Mutating a minibinder against phosphinothricin acetyltransferase

Phosphinothricin acetyltransferase is an enzyme that inactivates the herbicide phosphinothricin by acetylating it. The site here covered one face of a helix, a neighboring strand and nearby loops.

The target sequence: MEQDKAIVIRPSRETDVDAMLAIYRRHIRRGIEDGVDDSDTPQPDDLRERRKNLKNRRFPHVVAIKGGVVVGYAYVVLFRKRPAYRYTVKHSIYVHHDHIGQGVGSLLMRGLIDACAAAGFRQMIGYIDADNVASLALHERFGFARVGLLPGVAYRYGRWADSVMVQRSLGSGTTTAPPPPALSTR

The starting minibinder, 67 residues long: EEDFTEKERSAAYEMMLALVFATHFGQPEGKSIDEVRAEFAEAVPPRLAAYIARQFKERGLDTSILQ

Computed backbone of the complex, before any changes:
Amino acid sequence: MEQDKAIVIRPSRETDVDAMLAIYRRHIRRGIEDGVDDSDTPQPDDLRERRKNLKNRRFPHVVAIKGGVVVGYAYVVLFRKRPAYRYTVKHSIYVHHDHIGQGVGSLLMRGLIDACAAAGFRQMIGYIDADNVASLALHERFGFARVGLLPGVAYRYGRWADSVMVQRSLGSGTTTAPPPPALSTR
Amino acid sequence: EEDFTEKERSAAYEMMLALVFATHFGQPEGKSIDEVRAEFAEAVPPRLAAYIARQFKERGLDTSILQ
């Protein structure tokens, strides 16, 4: 039965990976078509193993579902592996190209923020292309502050790209000491 | 009192998150909220559920679905 346009967020399942790979491959192919050699980009099988490893370590990994179809996904990794950074994560959010502008990114962001707070993380960082005005505005609406500009930090689609670094707190942020790390280490 | 294995805590944690998301974003795959709540209750011992719900609440999540 065809669902209406309601978008739901849930934790990802193994059965979502093929749809996630399709979303990811579309982004890669667009880069190749623009003359970008993407040989250093993670391979499709890397996404499957990344999901498994993140879920095993209780790092949030979520999907957006519309009409029974995965239309986006999002996850976090540690900002840095050193023990002092165990409460700080960096997000990645991917929206199916046919569903951009439909609120998918907003719902994924809300779900990811909530899941990371529940997991006990205290800071979330994002890197956003400086010319992606819509994403910058979205992050501002979700309480991210722009904390830096990284000129020419990436090479994709045939050119050097600037990134804006954004950050927000999660849960109680820095107002309380963290408990012993139960969710960020094992 | 919270003497549960890491696997048990991890599984319960994800099921609690799924339950909270179901109330916030709606139900995938046609299950009712009552069905999702029942699945949680069958899989997660009450003491573990209370412990994780307390952590979620302390971390700013709405756990009212557990009443």
């Amino acid at each position: 039965m065809e669902q209406d346009k309601a978008i739901v967020i849930r934790p990802s399942r193994e059965t979502d990976v093929d749809a996630m790979l399709a979303i990811y491959r579309r982004h890669i192919r667009r880069g190749i078509e623009d003359g970008v050699d993407d040989s250093d980009t993670p391979q499709p099988d890397d996404l499957r193993e990344r999901r498994k490893n993140l879920k095993n370590r209780r790092f949030p990994h979520v999907v957006a579902i519309k009409g029974g179809v995965v239309v986006g996904y999002a996850y976090v990794v540690l900002f840095r592996k050193r023990p002092a950074y165990r409460y700080t994560v960096k997000h990645s959010i991917y929206v199916h190209h046919d569903h951009i502008g439909q609120g998918v990114g907003s719902l994924l962001m809300r779900g990811l923020i909530d899941a990371c707070a529940a997991a006990g993380f205290r800071q979330m960082i994002g890197y956003i292309d400086a010319d992606n005005v819509a994403s910058l505005a979205l992050h501002e609406r979700f309480g991210f502050a722009r904390v830096g500009l990284l000129p020419g930090v990436a090479y994709r689609y045939g050119r050097w790209a600037d990134s804006v670094m954004v950050q927000r707190s999660l849960g109680s942020g820095t107002t309380t000491a963290p408990p012993p790390p139960a969710l960020s280490t094992r | 009192e919270e003497d549960f294995t890491e696997k048990e805590r991890s599984a319960a944690y994800e099921m609690m998150l799924a339950l909270v998301f179901a109330t916030h974003f709606g139900q995938p795959e046609g299950k009712s909220i009552d069905e999702v709540r029942a699945e949680f209750a069958e899989a997660v011992p009450p003491r573990l559920a209370a412990y994780i719900a307390r952590q979620f609440k302390e971390r700013g999540l709405d756990t009212s679905i557990l009443q």

Every structure and effect below came from a computer prediction, not a measurement.

At the start, the binder's first helix placed L17, F21 and F25 against the target and paired E6 with target R58. Farther along the binder, R59 and L61 rested on target A117 and A118. Each variant was built from, and compared with, the best design so far, called the reference.

The first mutation, H24G, removed a first-helix histidine that grazed target D114. Predicted binding dropped, and the starting design remained the reference. The variant could not be placed on the target with confidence. Glycine may have loosened the helix in this sequence, since so light a contact explained little.

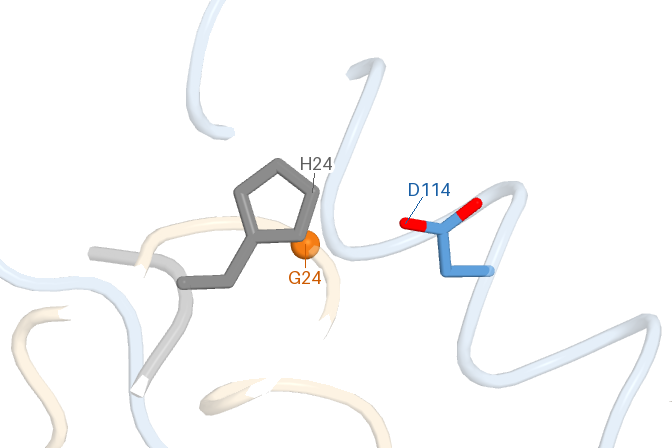
H24G beside target D114, with the old side chain in gray, the new residue in orange and the target in blue. Throughout, dashed lines are the polar contacts of just the one model drawn; the description keeps to bonds found in a majority of the models.

T23N changed the adjacent threonine, which had no lasting contact with the target. With it installed, the design was predicted to be a better binder and became the reference. N23 made no steady contact either. Elsewhere, binder Y13 gained a hydrogen bond to the backbone of target A115, binder F21 traded target P11 for A115, and binder E29 lost its salt bridge to target R13. The benefit was presumably indirect.

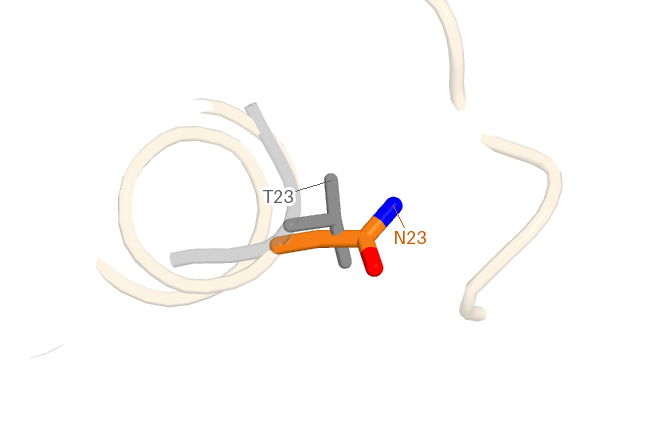
T23N, with no target residue close enough to be drawn.

The next variant combined H24G, P28F and E39D. H24 had brushed target R110, the loop residue P28 had brushed target V8, and E39 in the second helix had no steady partner. The bottom line was improved predicted binding, and all three mutations were carried forward. The binder shifted, setting F28 on target P11, V20 on target D114, and F21 on target P11 and V62, while G24 and D39 made no lasting contacts. An aromatic ring suits proline's nonpolar face, but this variant could not assign credit to any one mutation.

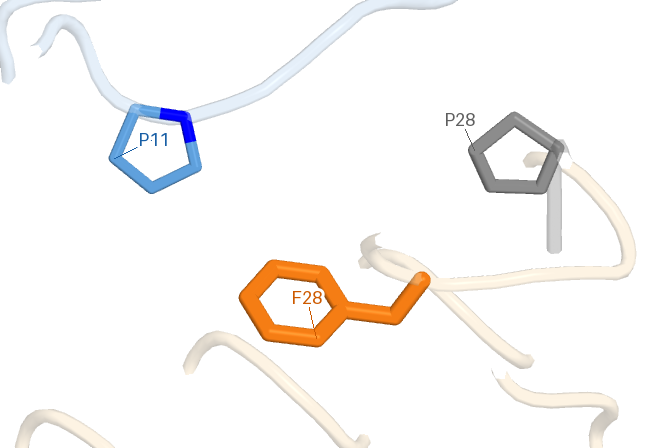
P28F beside target P11, with the old binder laid onto the new pose.

M16F replaced a first-helix methionine that lay against target A118. Modelled binding fell sharply, and the methionine stayed. No reliable placement emerged, perhaps because a rigid ring could not fit where the flexible methionine had.

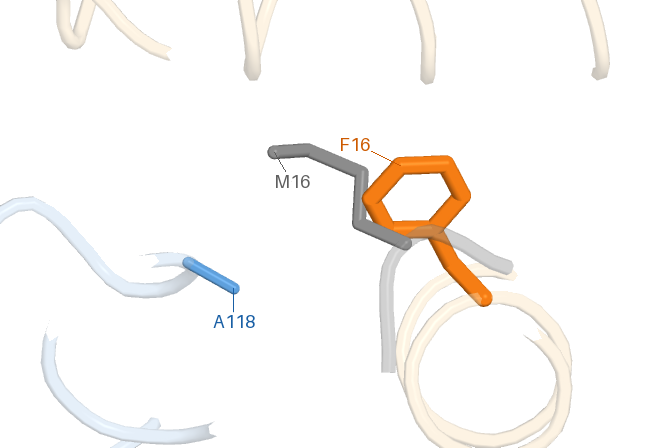
M16F beside target A118.

E1D, R9K and L61S came together. E1 had no regular contact, R9 skimmed target R58 and A182, and L61 covered target A117 and A118 from a loop. With these installed, the design was predicted to be a far weaker binder and was set aside. In a shifted pose, D1 remained free, K9 still skimmed target R58, and S61 had no steady contact. Uncovering the alanines was a plausible cost, though the serine was not tested alone.

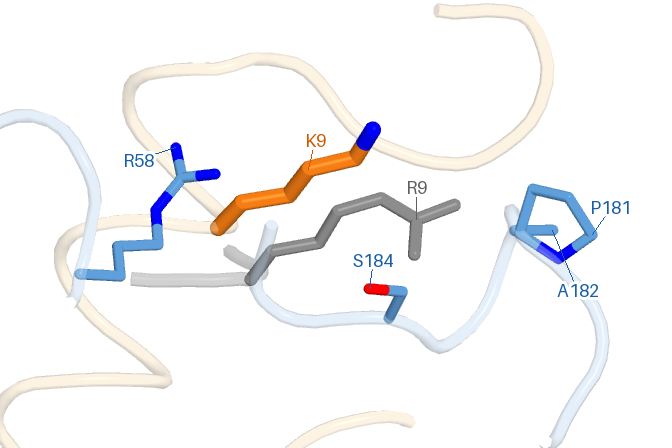
R9K with target R58, P181, A182 and S184.

F21E put a charge in place of a ring that touched target I9, R10, P11, V62, G111 and A115. The result was much poorer predicted binding, so the reference stood. The binder had no dependable pose, probably because a carboxylate is costly to pull out of water and bury against a largely nonpolar patch.

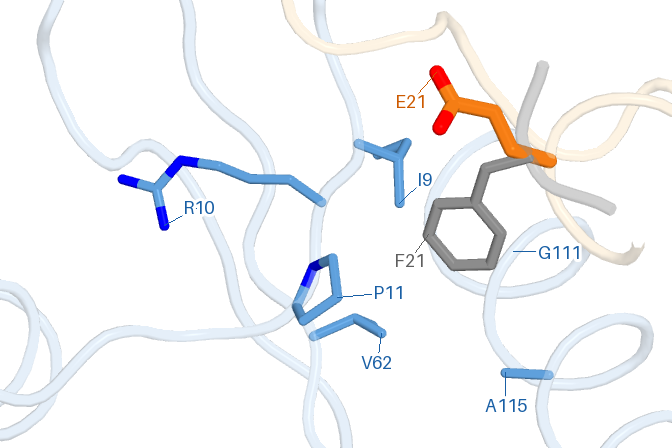
F21E laid onto the earlier design's pose, with target I9, R10, P11, V62, G111 and A115.

G60S added a small side chain to a loop glycine that lightly touched target S172. Computed binding stayed about level, and the mutation was not kept. S60 settled against target G171 and binder E29 against target R10. There seemed to be room for serine, but the added contacts brought no clear advantage.

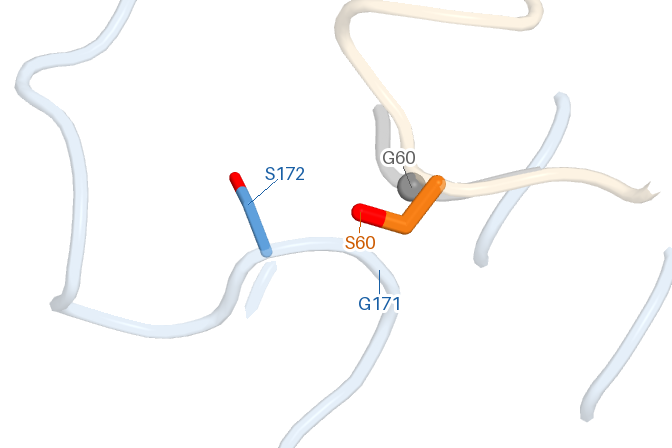
G60S with target G171 and S172.

M16Y returned to the methionine on target A118. With tyrosine installed, the design was expected to be a much weaker binder, and M16 was again retained. Y16 still lay against target A118, but binder R59 lost its hydrogen bond to that alanine's backbone. Together with M16F, this suggested that an aromatic ring was too bulky here, with or without a hydroxyl.

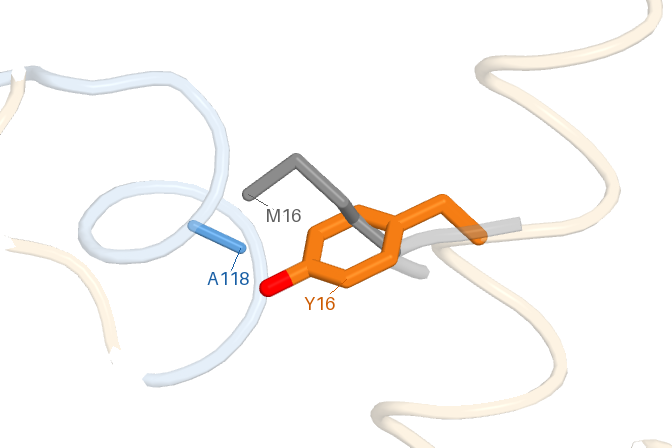
M16Y beside target A118.

L17F enlarged the first-helix leucine that sat on target A115. The verdict was far poorer predicted binding, and the leucine stayed. The variant's position on the target was uncertain. Alanine lets a neighboring helix approach closely, so a larger side chain may have held the two surfaces apart.

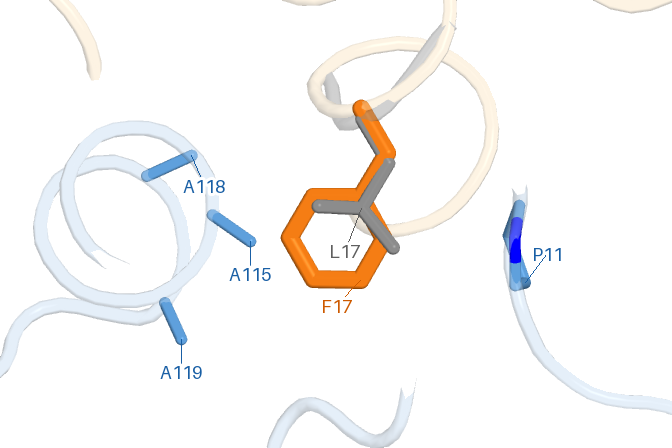
L17F with target P11, A115, A118 and A119.

F28G stripped away the loop side chain resting on target P11. Predicted binding dropped steeply, leaving the reference unchanged. G28 made no lasting contact, and binder R59 replaced L61 against target A117. This single mutation supported a role for the ring on the proline, although glycine's flexibility could also have unsettled the loop.

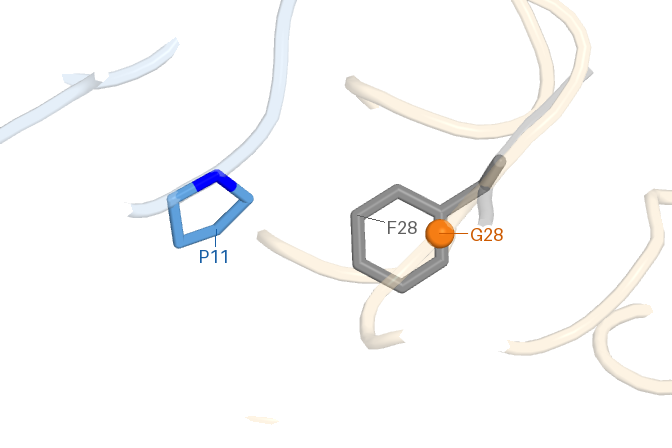
F28G beside target P11.

V20N swapped the first-helix valine lying against target D114 for a polar amide. With asparagine installed, the design was modelled as a far inferior binder and was discarded. No trustworthy pose was found. Although aspartate is charged, the valine may have been packing against its nonpolar base, a job that asparagine would do poorly.

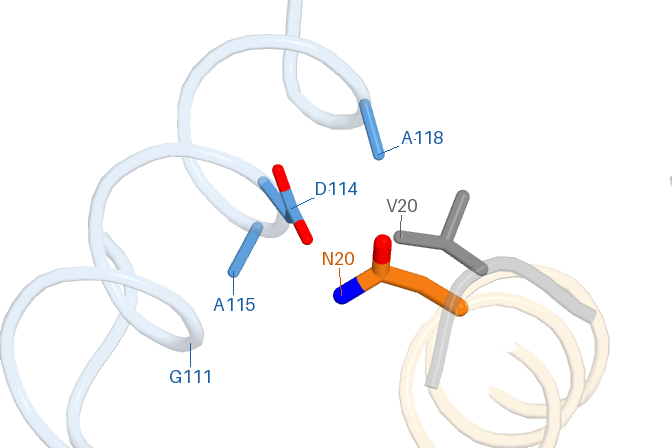
V20N laid onto the earlier design's pose, with target G111, D114, A115 and A118.

Another variant joined R9E, S10N and L61K. R9 and S10 had made glancing contact with target R58, while L61 lay on target A117 and A118. The bottom line was much poorer computed binding, and none of the three was kept. E9 formed a salt bridge and N10 a hydrogen bond with target R58, but K61 lost the alanines, the pose moved, and binder L17 and F21 left target A115. The new polar bonds apparently could not make up for the disturbed packing.

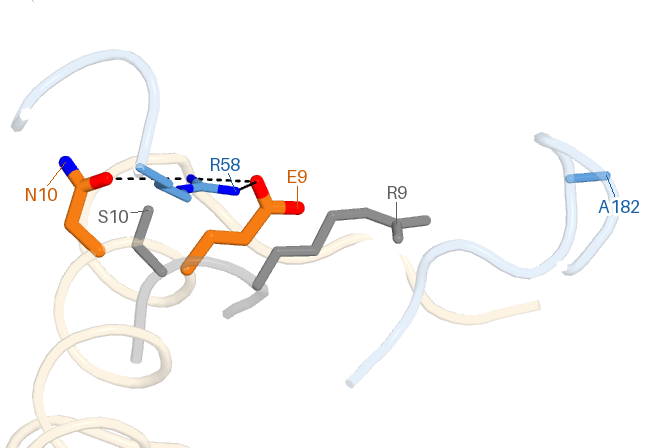
R9E and S10N with target R58 and A182.

F25Y, E29S and L61E altered three contacts at once. F25 had pressed on target I9, R110 and G111, E29 had regained its salt bridge to target R13, and L61 covered the two target alanines. Predicted binding fell a long way, and the reference held. With no convincing pose, the cause remained open. However, all three variants that made position 61 polar or charged had fared badly, which hinted that it needed a nonpolar side chain.

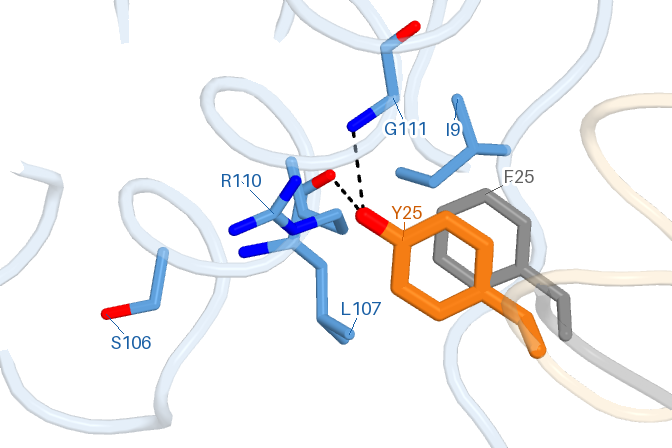
F25Y with target I9, S106, L107, R110 and G111.

V20I added one carbon to the valine on target D114. With isoleucine installed, the design was predicted to be a weaker binder, though the loss was smaller than with asparagine, and valine was retained. I20 kept the contact, but binder F21 lost target R10 and A115. Even a little extra bulk may have disturbed the neighboring packing.

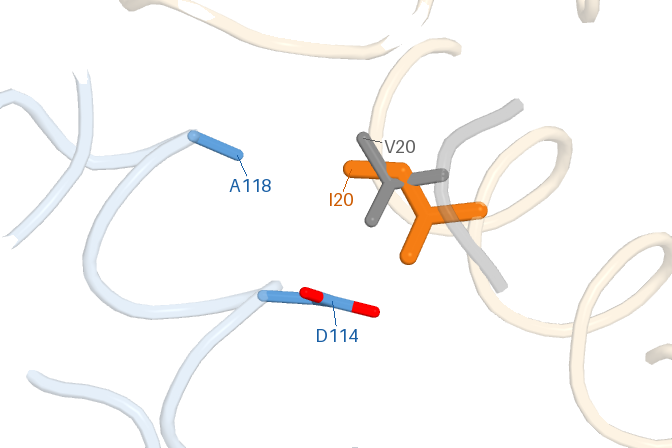
V20I with target D114 and A118.

F21L put a smaller nonpolar side chain in place of the ring that reached from target I9, R10 and P11 across to V62, G111 and A115. The result was improved predicted binding, and this variant became the reference. L21 packed only against target G111, so the contacts alone did not explain the gain. Leucine favors helices and may have fitted more easily, while keeping the nonpolar character that glutamate lacked.

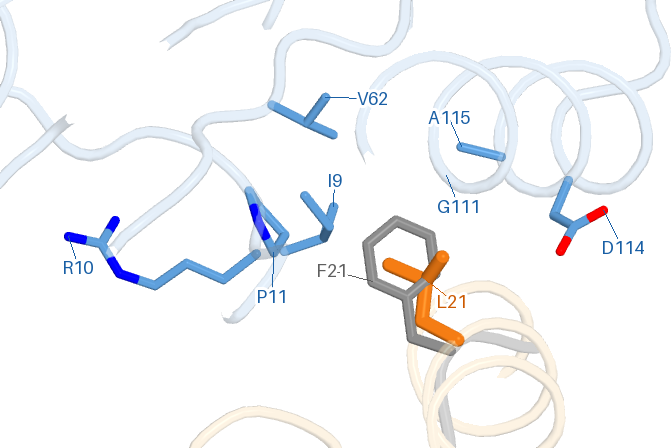
F21L with target I9, R10, P11, V62, G111, D114 and A115.

E6Q neutralized the first-helix glutamate that formed a salt bridge with target R58. Modelled binding dropped sharply, and E6 stayed. Q6 only grazed the arginine. Because glutamine is nearly the same size as glutamate, the lost charge was the likeliest cause.

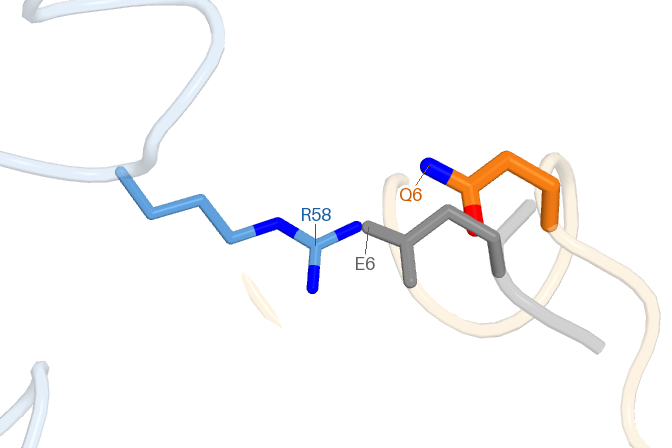
E6Q beside target R58.

The best design overall was the F21L variant, which also carried T23N, H24G, P28F and E39D. It was predicted to bind far better than the starting design, and its interface was modelled with confidence.

Its sequence: EEDFTEKERSAAYEMMLALVLANGFGQFEGKSIDEVRADFAEAVPPRLAAYIARQFKERGLDTSILQ

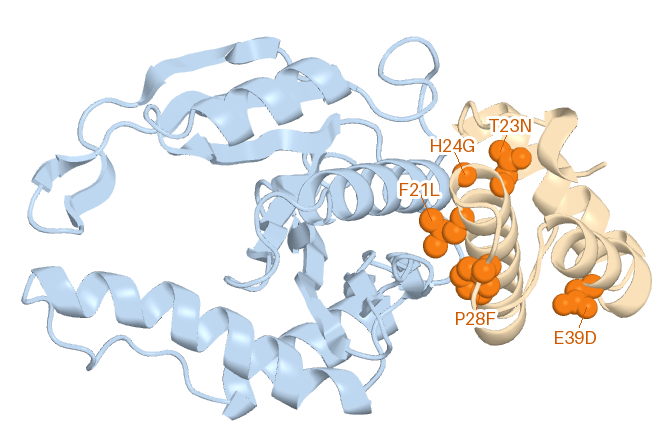
The whole final complex, with the target in pale blue, the binder in pale orange and side chains that differ from the start as orange spheres.

Against this target, the predictions favored a nonpolar helix face with carefully sized side chains. That meant binder L17 on target A115, V20 on target D114 and L21 on target G111, with a flexible methionine at binder position 16. Aromatic rings had their place farther along, with binder F25 between target I9 and the target helix, and F28 on target P11, though only F28 was tested alone.

Around that core, the predictions favored a negative charge at binder position 6, facing target R58. Less directly, they supported keeping binder L61 over target A117 and A118, and the hydrogen bond from binder R59 to the backbone of target A118. The binder changes they argued against were aromatic rings at 16 or 17, extra bulk at 20, polar or charged residues at 20, 21 and probably 61, and removal of the ring at 28 or the charge at 6.